# Fitting a minibinder to a fucolectin domain

The site on this fucolectin tachylectin-4 pentraxin-1 domain-containing protein from Hyloidea poses a mixed chemical problem. Much of it is made of loops, where aromatic and aliphatic side chains lie among charges and backbone polar groups. A binder has to cover the greasy parts without stranding the polar ones away from water.

Target sequence: MKKAEPDLSSIQEKCKNLALHGRATMSSIYKDSNWGFFGMAINGIDGNEDTNYYHGSCFHTHTELSPWWRVDLLESYRISRITITNRGDCCGSKINGAEILVGDSLANNGNNNARCGLVTSLPNGGTQTYDCGEMVGRYVNIVLKGKQQCLHLCEVQIFGD

Starting 83-residue minibinder: MKYEIRRIYKGYLITVRIVKEDGEWYLKTAINDDGLYSLRKFKNEKAAKRAFRVTKEQIEDQLDEFAEEYLSAFSEEELEALQ

A model of the two together, with the target as the first chain:
Amino acid sequence: MKKAEPDLSSIQEKCKNLALHGRATMSSIYKDSNWGFFGMAINGIDGNEDTNYYHGSCFHTHTELSPWWRVDLLESYRISRITITNRGDCCGSKINGAEILVGDSLANNGNNNARCGLVTSLPNGGTQTYDCGEMVGRYVNIVLKGKQQCLHLCEVQIFGD
Amino acid sequence: MKYEIRRIYKGYLITVRIVKEDGEWYLKTAINDDGLYSLRKFKNEKAAKRAFRVTKEQIEDQLDEFAEEYLSAFSEEELEALQ
Repeated sequence: MKKAEPDLSSIQEKCKNLALHGRATMSSIYKDSNWGFFGMAINGIDGNEDTNYYHGSCFHTHTELSPWWRVDLLESYRISRITITNRGDCCGSKINGAEILVGDSLANNGNNNARCGLVTSLPNGGTQTYDCGEMVGRYVNIVLKGKQQCLHLCEVQIFGD
Repeated sequence: MKYEIRRIYKGYLITVRIVKEDGEWYLKTAINDDGLYSLRKFKNEKAAKRAFRVTKEQIEDQLDEFAEEYLSAFSEEELEALQ
């Protein structure tokens, strides 16, 4: 008996970035006083991987305690991988210590969900992929727990089914 | 224009449009004209179109959460003067 070939359209859907259809929010929005723009949460899910913050491609919180960003995928998925793209024009080390969380709970703004990854070192403009295994979640959070810091990233990509 | 919105939401004037200036592609988002302003740069028109869709779908949620930090809503008379 021949093995059935997997449906190509099904494989392509499993490789799609779920975040592009999600809804993003964050703990605060920083407005740049010199340029009149603001680092909206949706900058992390618009498919623009440009790493220059001054091109308006990154989200950015105020400097605050435990800043966070979240995407709601609108339903629960089995999350295989999460890829983040760091700010490249400066300041990339500010992401170090950030936790990538996956789960179905909004308790504590989603920051009590299980950890998929920990950002230990990510250079300016660097991209890194975190293997979430088969963690199940509707919400993906990125948080700098216990740190007085701003949070900025330029793209978050989420793959699963 | 196919990639332009201009509408009133809870007393805020929202404009979102794709702009090509000096050979560069931008997505211009303005709330109450000079109140909040974002000019996001993209490598090409396709990227700007994708960002337009995301922004159109979610700008009202962003305003619900954050607009009062930076803006006051326009009165009905102020909105008439802007249109």

Every complex described here is a computer model, and each binding outcome is predicted from such models rather than measured. The binder meets the target mainly through its fourth strand and first two helices. Each variant is compared with the parent, meaning the best design so far.

## The fourth strand and first helix

L39E is predicted to impair binding severely. On the fourth strand, binder Leu39 only grazes target Phe37 and His55, yet with glutamate there the complex cannot be modelled reliably. Such light contacts do not explain so large an effect.

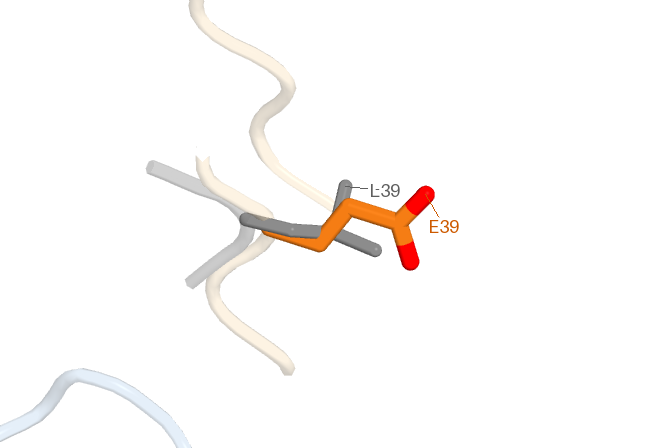
L39E is overlaid on the parent's pose, with the old side chain gray and the new one orange; target residues, blue in close-ups, are too distant to appear here. Here and below, any dashes link polar atoms that lie close in one sampled model; the text goes by what most predictions agree on, which may be fewer bonds.

In the first helix, E57F is predicted to diminish binding sharply. Binder Glu57 hydrogen-bonds through its backbone to target Arg23, while the variant finds no dependable placement. Phenylalanine has the same backbone, so the cause may be the loss of negative charge near the arginine, or the bulk of the ring.

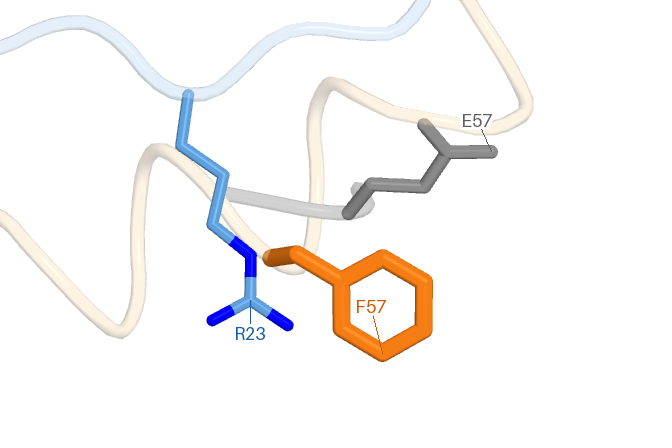
E57F is shown beside target Arg23.

S38V, on the fourth strand, is predicted to improve binding. Binder Ser38 rests against target Phe37, whereas valine reaches Gly36 and Phe38 as well. Elsewhere, binder Val54 gains contact with target Leu20, and binder Glu57 a hydrogen bond to target His21. Valine favors strands and offers nonpolar surface, which plausibly suits this aromatic loop. The variant becomes the parent.

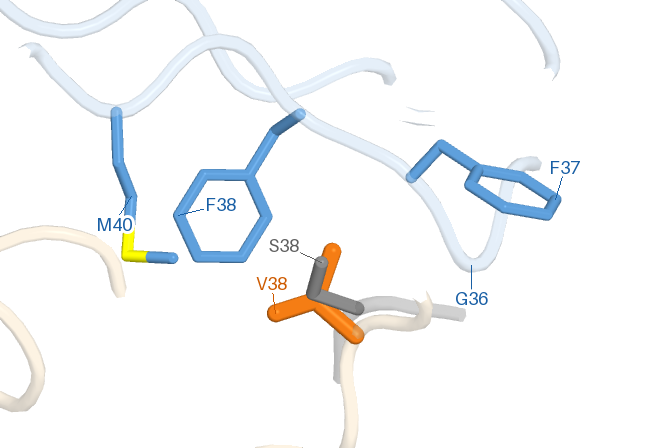
S38V is shown with target Gly36, Phe37, Phe38 and Met40.

Farther along the strand, R40T is predicted to impair binding greatly. Binder Arg40 forms a salt bridge with target Asp46 and lies against target Gly56; with threonine, no trustworthy complex emerges. A short, neutral side chain probably cannot replace arginine's reach and charge.

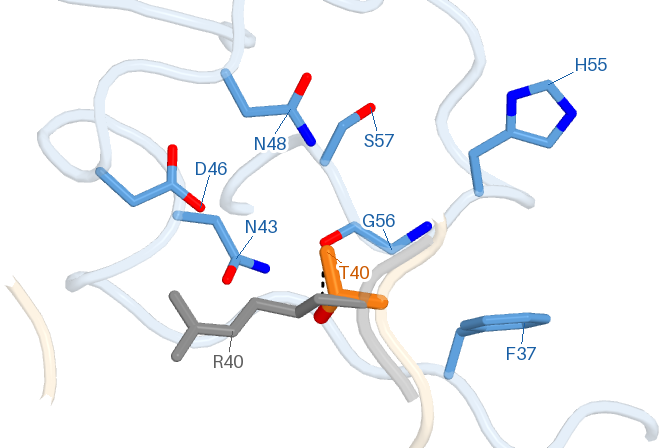
R40T appears among target residues including Asn43, Asp46, His55 and Gly56.

## The helical face and its adjoining loop

E65W is predicted to diminish binding substantially. In the parent, Glu65 of the binder's second helix has no persistent partner. Tryptophan leans on target Arg23 and hydrogen-bonds to the backbone of target Ala24, but binder Tyr70 loses contact with target Phe38. Accommodating the large ring may shift the helix, so a new contact must be weighed against what it displaces.

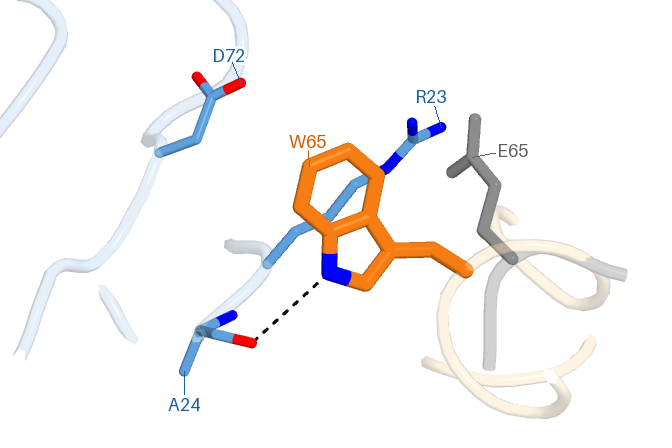
E65W is shown with target Arg23, Ala24 and Asp72, with the parent overlaid on the variant's pose.

The first-helix edit Q58I is predicted to impair binding. Binder Gln58 hydrogen-bonds to the backbone of target Leu20 and Ile45 and also sits against Ile45. Isoleucine touches target Arg23 and Ile42 instead, and its side chain cannot hydrogen-bond. Binder Leu39 also loses a backbone hydrogen bond to target Gly36, and binder Tyr70 parts from target Phe38. Nonpolar contact seems a poor exchange for the amide here.

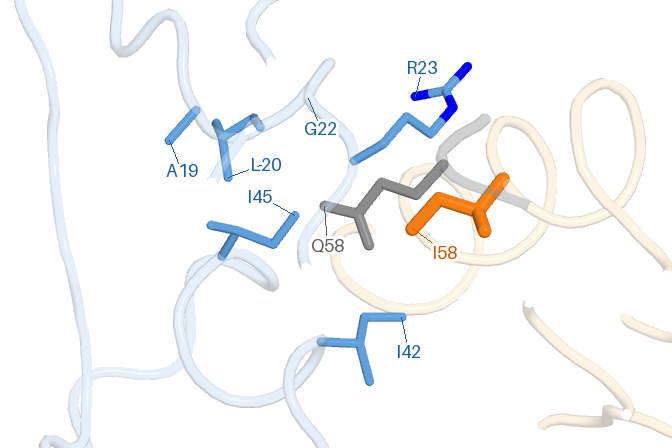
Q58I is shown amid target residues including Leu20, Arg23, Ile42 and Ile45.

F74S is predicted to diminish binding steeply. Binder Phe74, in the loop after the second helix, lies against target Lys31 and Phe38, and the serine variant cannot be placed with confidence. The ring likely provides nonpolar cover that a small hydroxyl side chain cannot.

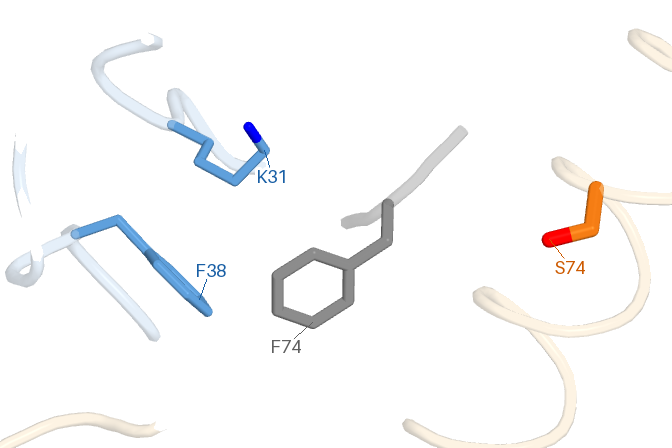
F74S is overlaid on the parent's pose near target Lys31 and Phe38.

## The strand and the charged contacts of the helices

Together, L39E/K41Y are predicted to boost binding. Binder Leu39 has a backbone hydrogen bond to target Gly36 and touches Phe37, while its glutamate replacement merely brushes target His55 and Gly56. Binder Tyr41 keeps the lysine's backbone hydrogen bonds to target Asn48 and His55, and still rests on His55. Target His21 switches its hydrogen bond from binder Glu57 to binder Arg53.

These contacts offer no clear reason for the gain. L39E fares badly alone, but that comparison lacks S38V, and K41Y is not tried alone, so neither edit can take the credit. Both join S38V in the parent.

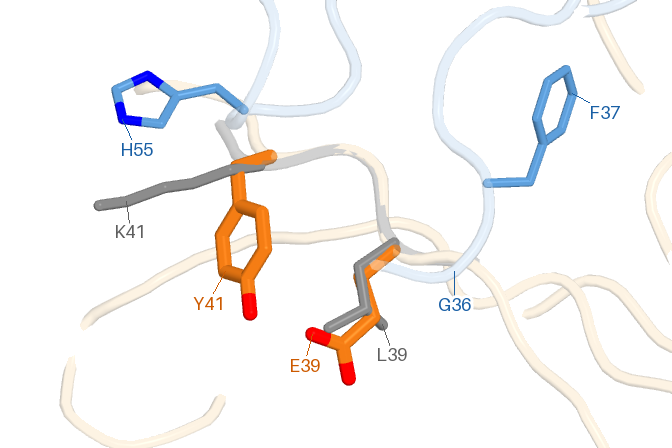
L39E/K41Y is shown with target Gly36, Phe37 and His55.

E78Q, in the third helix, is predicted to impair binding heavily. Binder Glu78 makes a salt bridge with target Lys31, whereas glutamine holds no lasting contact, and binder Phe74 also slips away from that lysine. Since glutamate and glutamine are nearly the same size, charge is the likely difference.

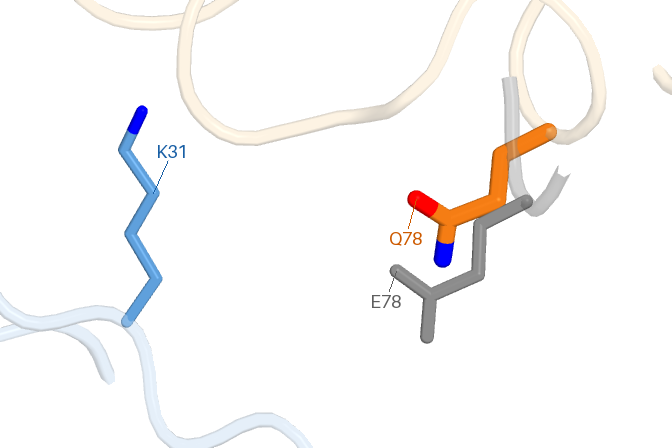
E78Q is shown beside target Lys31.

The pair E39T/D61Y is predicted to diminish binding greatly. On the strand, binder Thr39 replaces glutamate's faint contacts with a backbone hydrogen bond to target Gly36. In the first helix, binder Tyr61 touches target Arg23 and Leu74 but forfeits aspartate's salt bridge to Arg23.

Other contacts rearrange: binder Glu57 and Glu69 pick up target His21 and Ala41, respectively, while binder Val54 and Gln62 lose target Ile45 and Arg23. The missing salt bridge is a plausible cause, though the edits' effects cannot be separated.

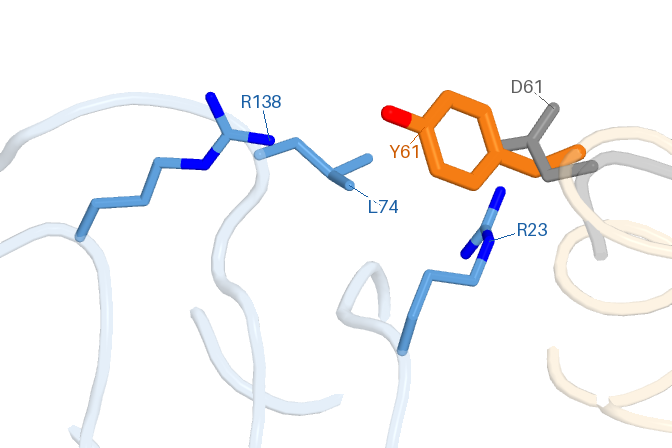
D61Y is shown with target Arg23, Leu74 and Arg138.

## Aromatic and aliphatic contacts

F42Q is predicted to leave binding about the same. Phe42 on the binder's fourth strand rests against target Asn48, which glutamine scarcely reaches. Binder Glu57 gains a hydrogen bond to target His21, and binder Ala51 loses contact with target Asp46. The ring may contribute little against this polar neighbor, or the changes may cancel. The parent keeps Phe42.

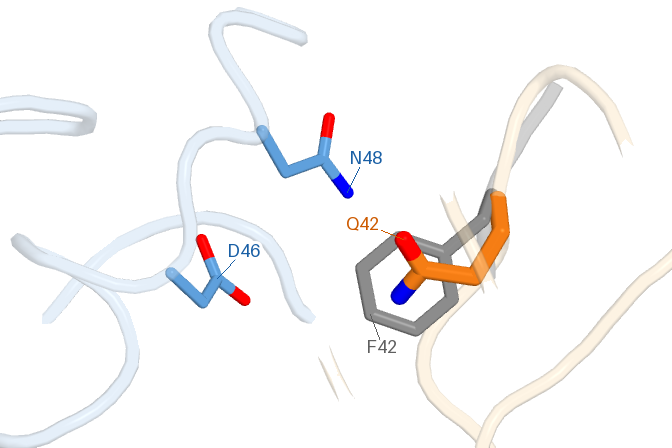
F42Q appears near target Asp46 and Asn48.

In the second helix, Y70F is predicted to improve binding. Binder Tyr70 contacts target Met40 in the parent, and phenylalanine nestles against both Met40 and Phe38, although binder Ala73 loses touch with target Lys31. Removing the hydroxyl probably lets the ring settle into this nonpolar patch without burying a polar group. The edit is carried forward.

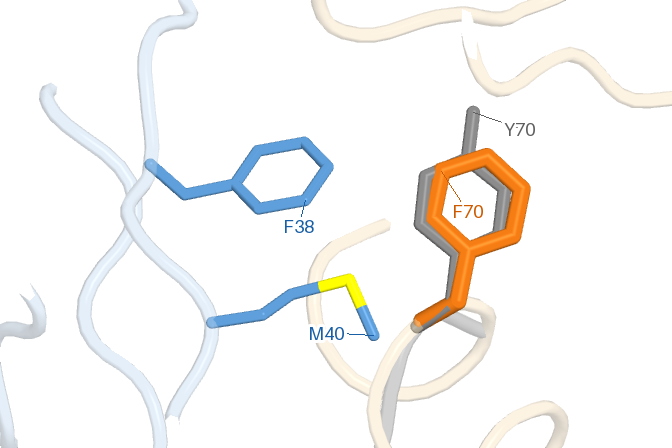
Y70F is shown with target Phe38 and Met40.

V54W is predicted to impair binding drastically. From the first helix, binder Val54 fits among target Leu20, Ile42, Ile45 and Asp46. Tryptophan yields no reliable complex, most likely because its ring is too large for a space that valine already fills.

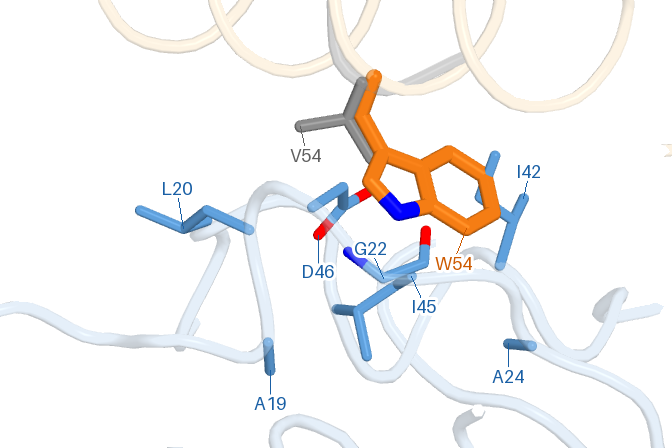
V54W is overlaid on the parent's pose among target residues including Leu20, Ile42, Ile45 and Asp46.

## Polar groups on the strand and first helix

With V38T, predicted binding is essentially unchanged. Binder Val38 now rests on target Phe38, and threonine keeps that contact while adding a hydrogen bond to the Phe38 backbone. The shared branched shape may be what matters, with the new bond only repaying the cost of taking a hydroxyl out of water. Valine stays.

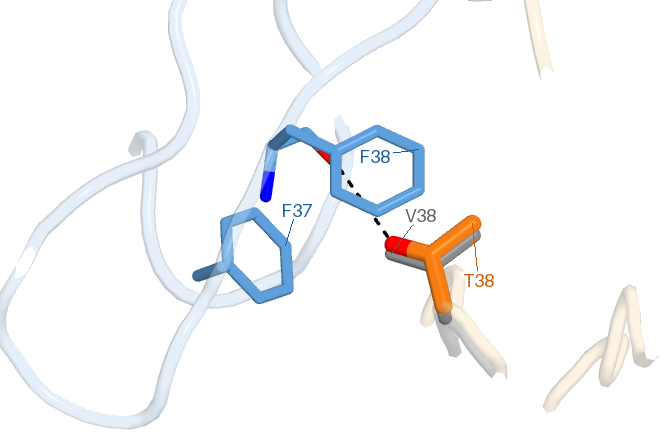
V38T is shown with target Phe37 and Phe38.

E39D is predicted to make no appreciable difference to binding. Either acid at binder position 39 only skims target Phe37, His55 and Gly56, so shortening the side chain presumably has little to disturb. The parent retains Glu39.

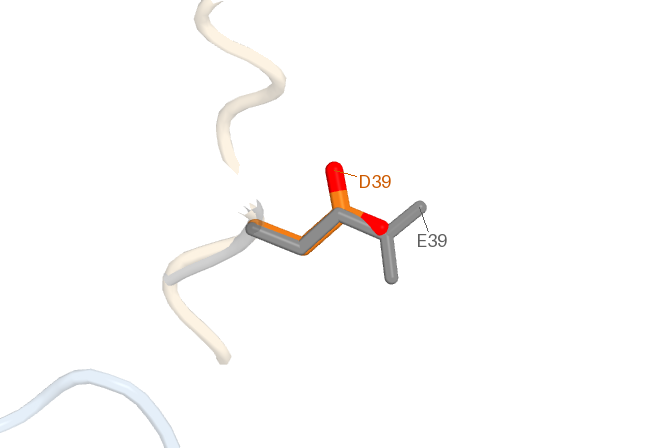
E39D is shown with no target residue near enough to draw.

R53E is predicted to diminish binding severely. Arg53 in the binder's first helix hydrogen-bonds to target His21, while glutamate finds no stable partner. Binder Val54 also loses target Ile45, and binder Gln58 its hydrogen bond to the backbone of target Ala24. Reversing the charge appears to unsettle this stretch of the interface.

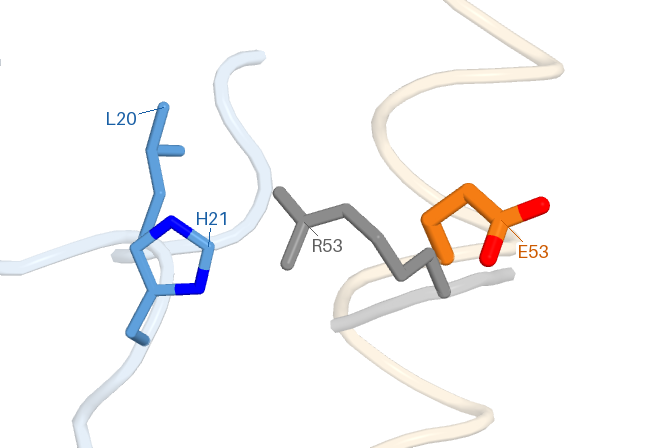
R53E is shown with target Leu20 and His21.

## The interface as a whole

The best design carries S38V/L39E/K41Y/Y70F. Together these edits are predicted to improve binding greatly over the start, and the interface is modelled with confidence.

Final sequence: MKYEIRRIYKGYLITVRIVKEDGEWYLKTAINDDGLYVERYFKNEKAAKRAFRVTKEQIEDQLDEFAEEFLSAFSEEELEALQ

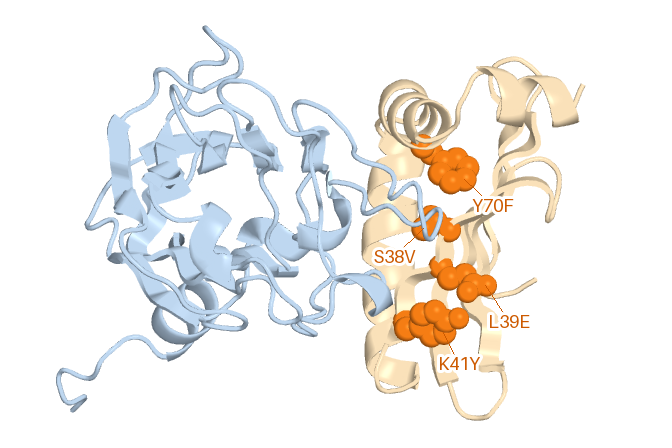
The whole final complex shows the target in pale blue, the binder in pale orange and the side chains changed by S38V/L39E/K41Y/Y70F as orange spheres.

The predictions favor a binder that combines well-fitted nonpolar side chains with specific polar partners. Around target Phe38 and Met40, they favor a small branched residue, valine or threonine, at binder position 38, and phenylalanine at 70 and 74. Compact binder Val54 suits the patch formed by target Leu20, Ile42 and Ile45.

The favored charge pairs are binder Arg40 with target Asp46, binder Glu78 with target Lys31 and, less certainly, binder Asp61 with target Arg23. Binder Arg53 and Gln58 supply hydrogen bonds to target His21 and the target backbone, respectively. Binder Glu39 and Tyr41 are supported only in combination, with aspartate an acceptable substitute at 39, and position 42 tolerates glutamine.

The models argue against removing or reversing the charges at these polar anchors, trading the amide of binder Gln58 for isoleucine, shrinking binder Phe74 to serine, and placing bulky aromatic rings at binder positions 54, 57 or 65.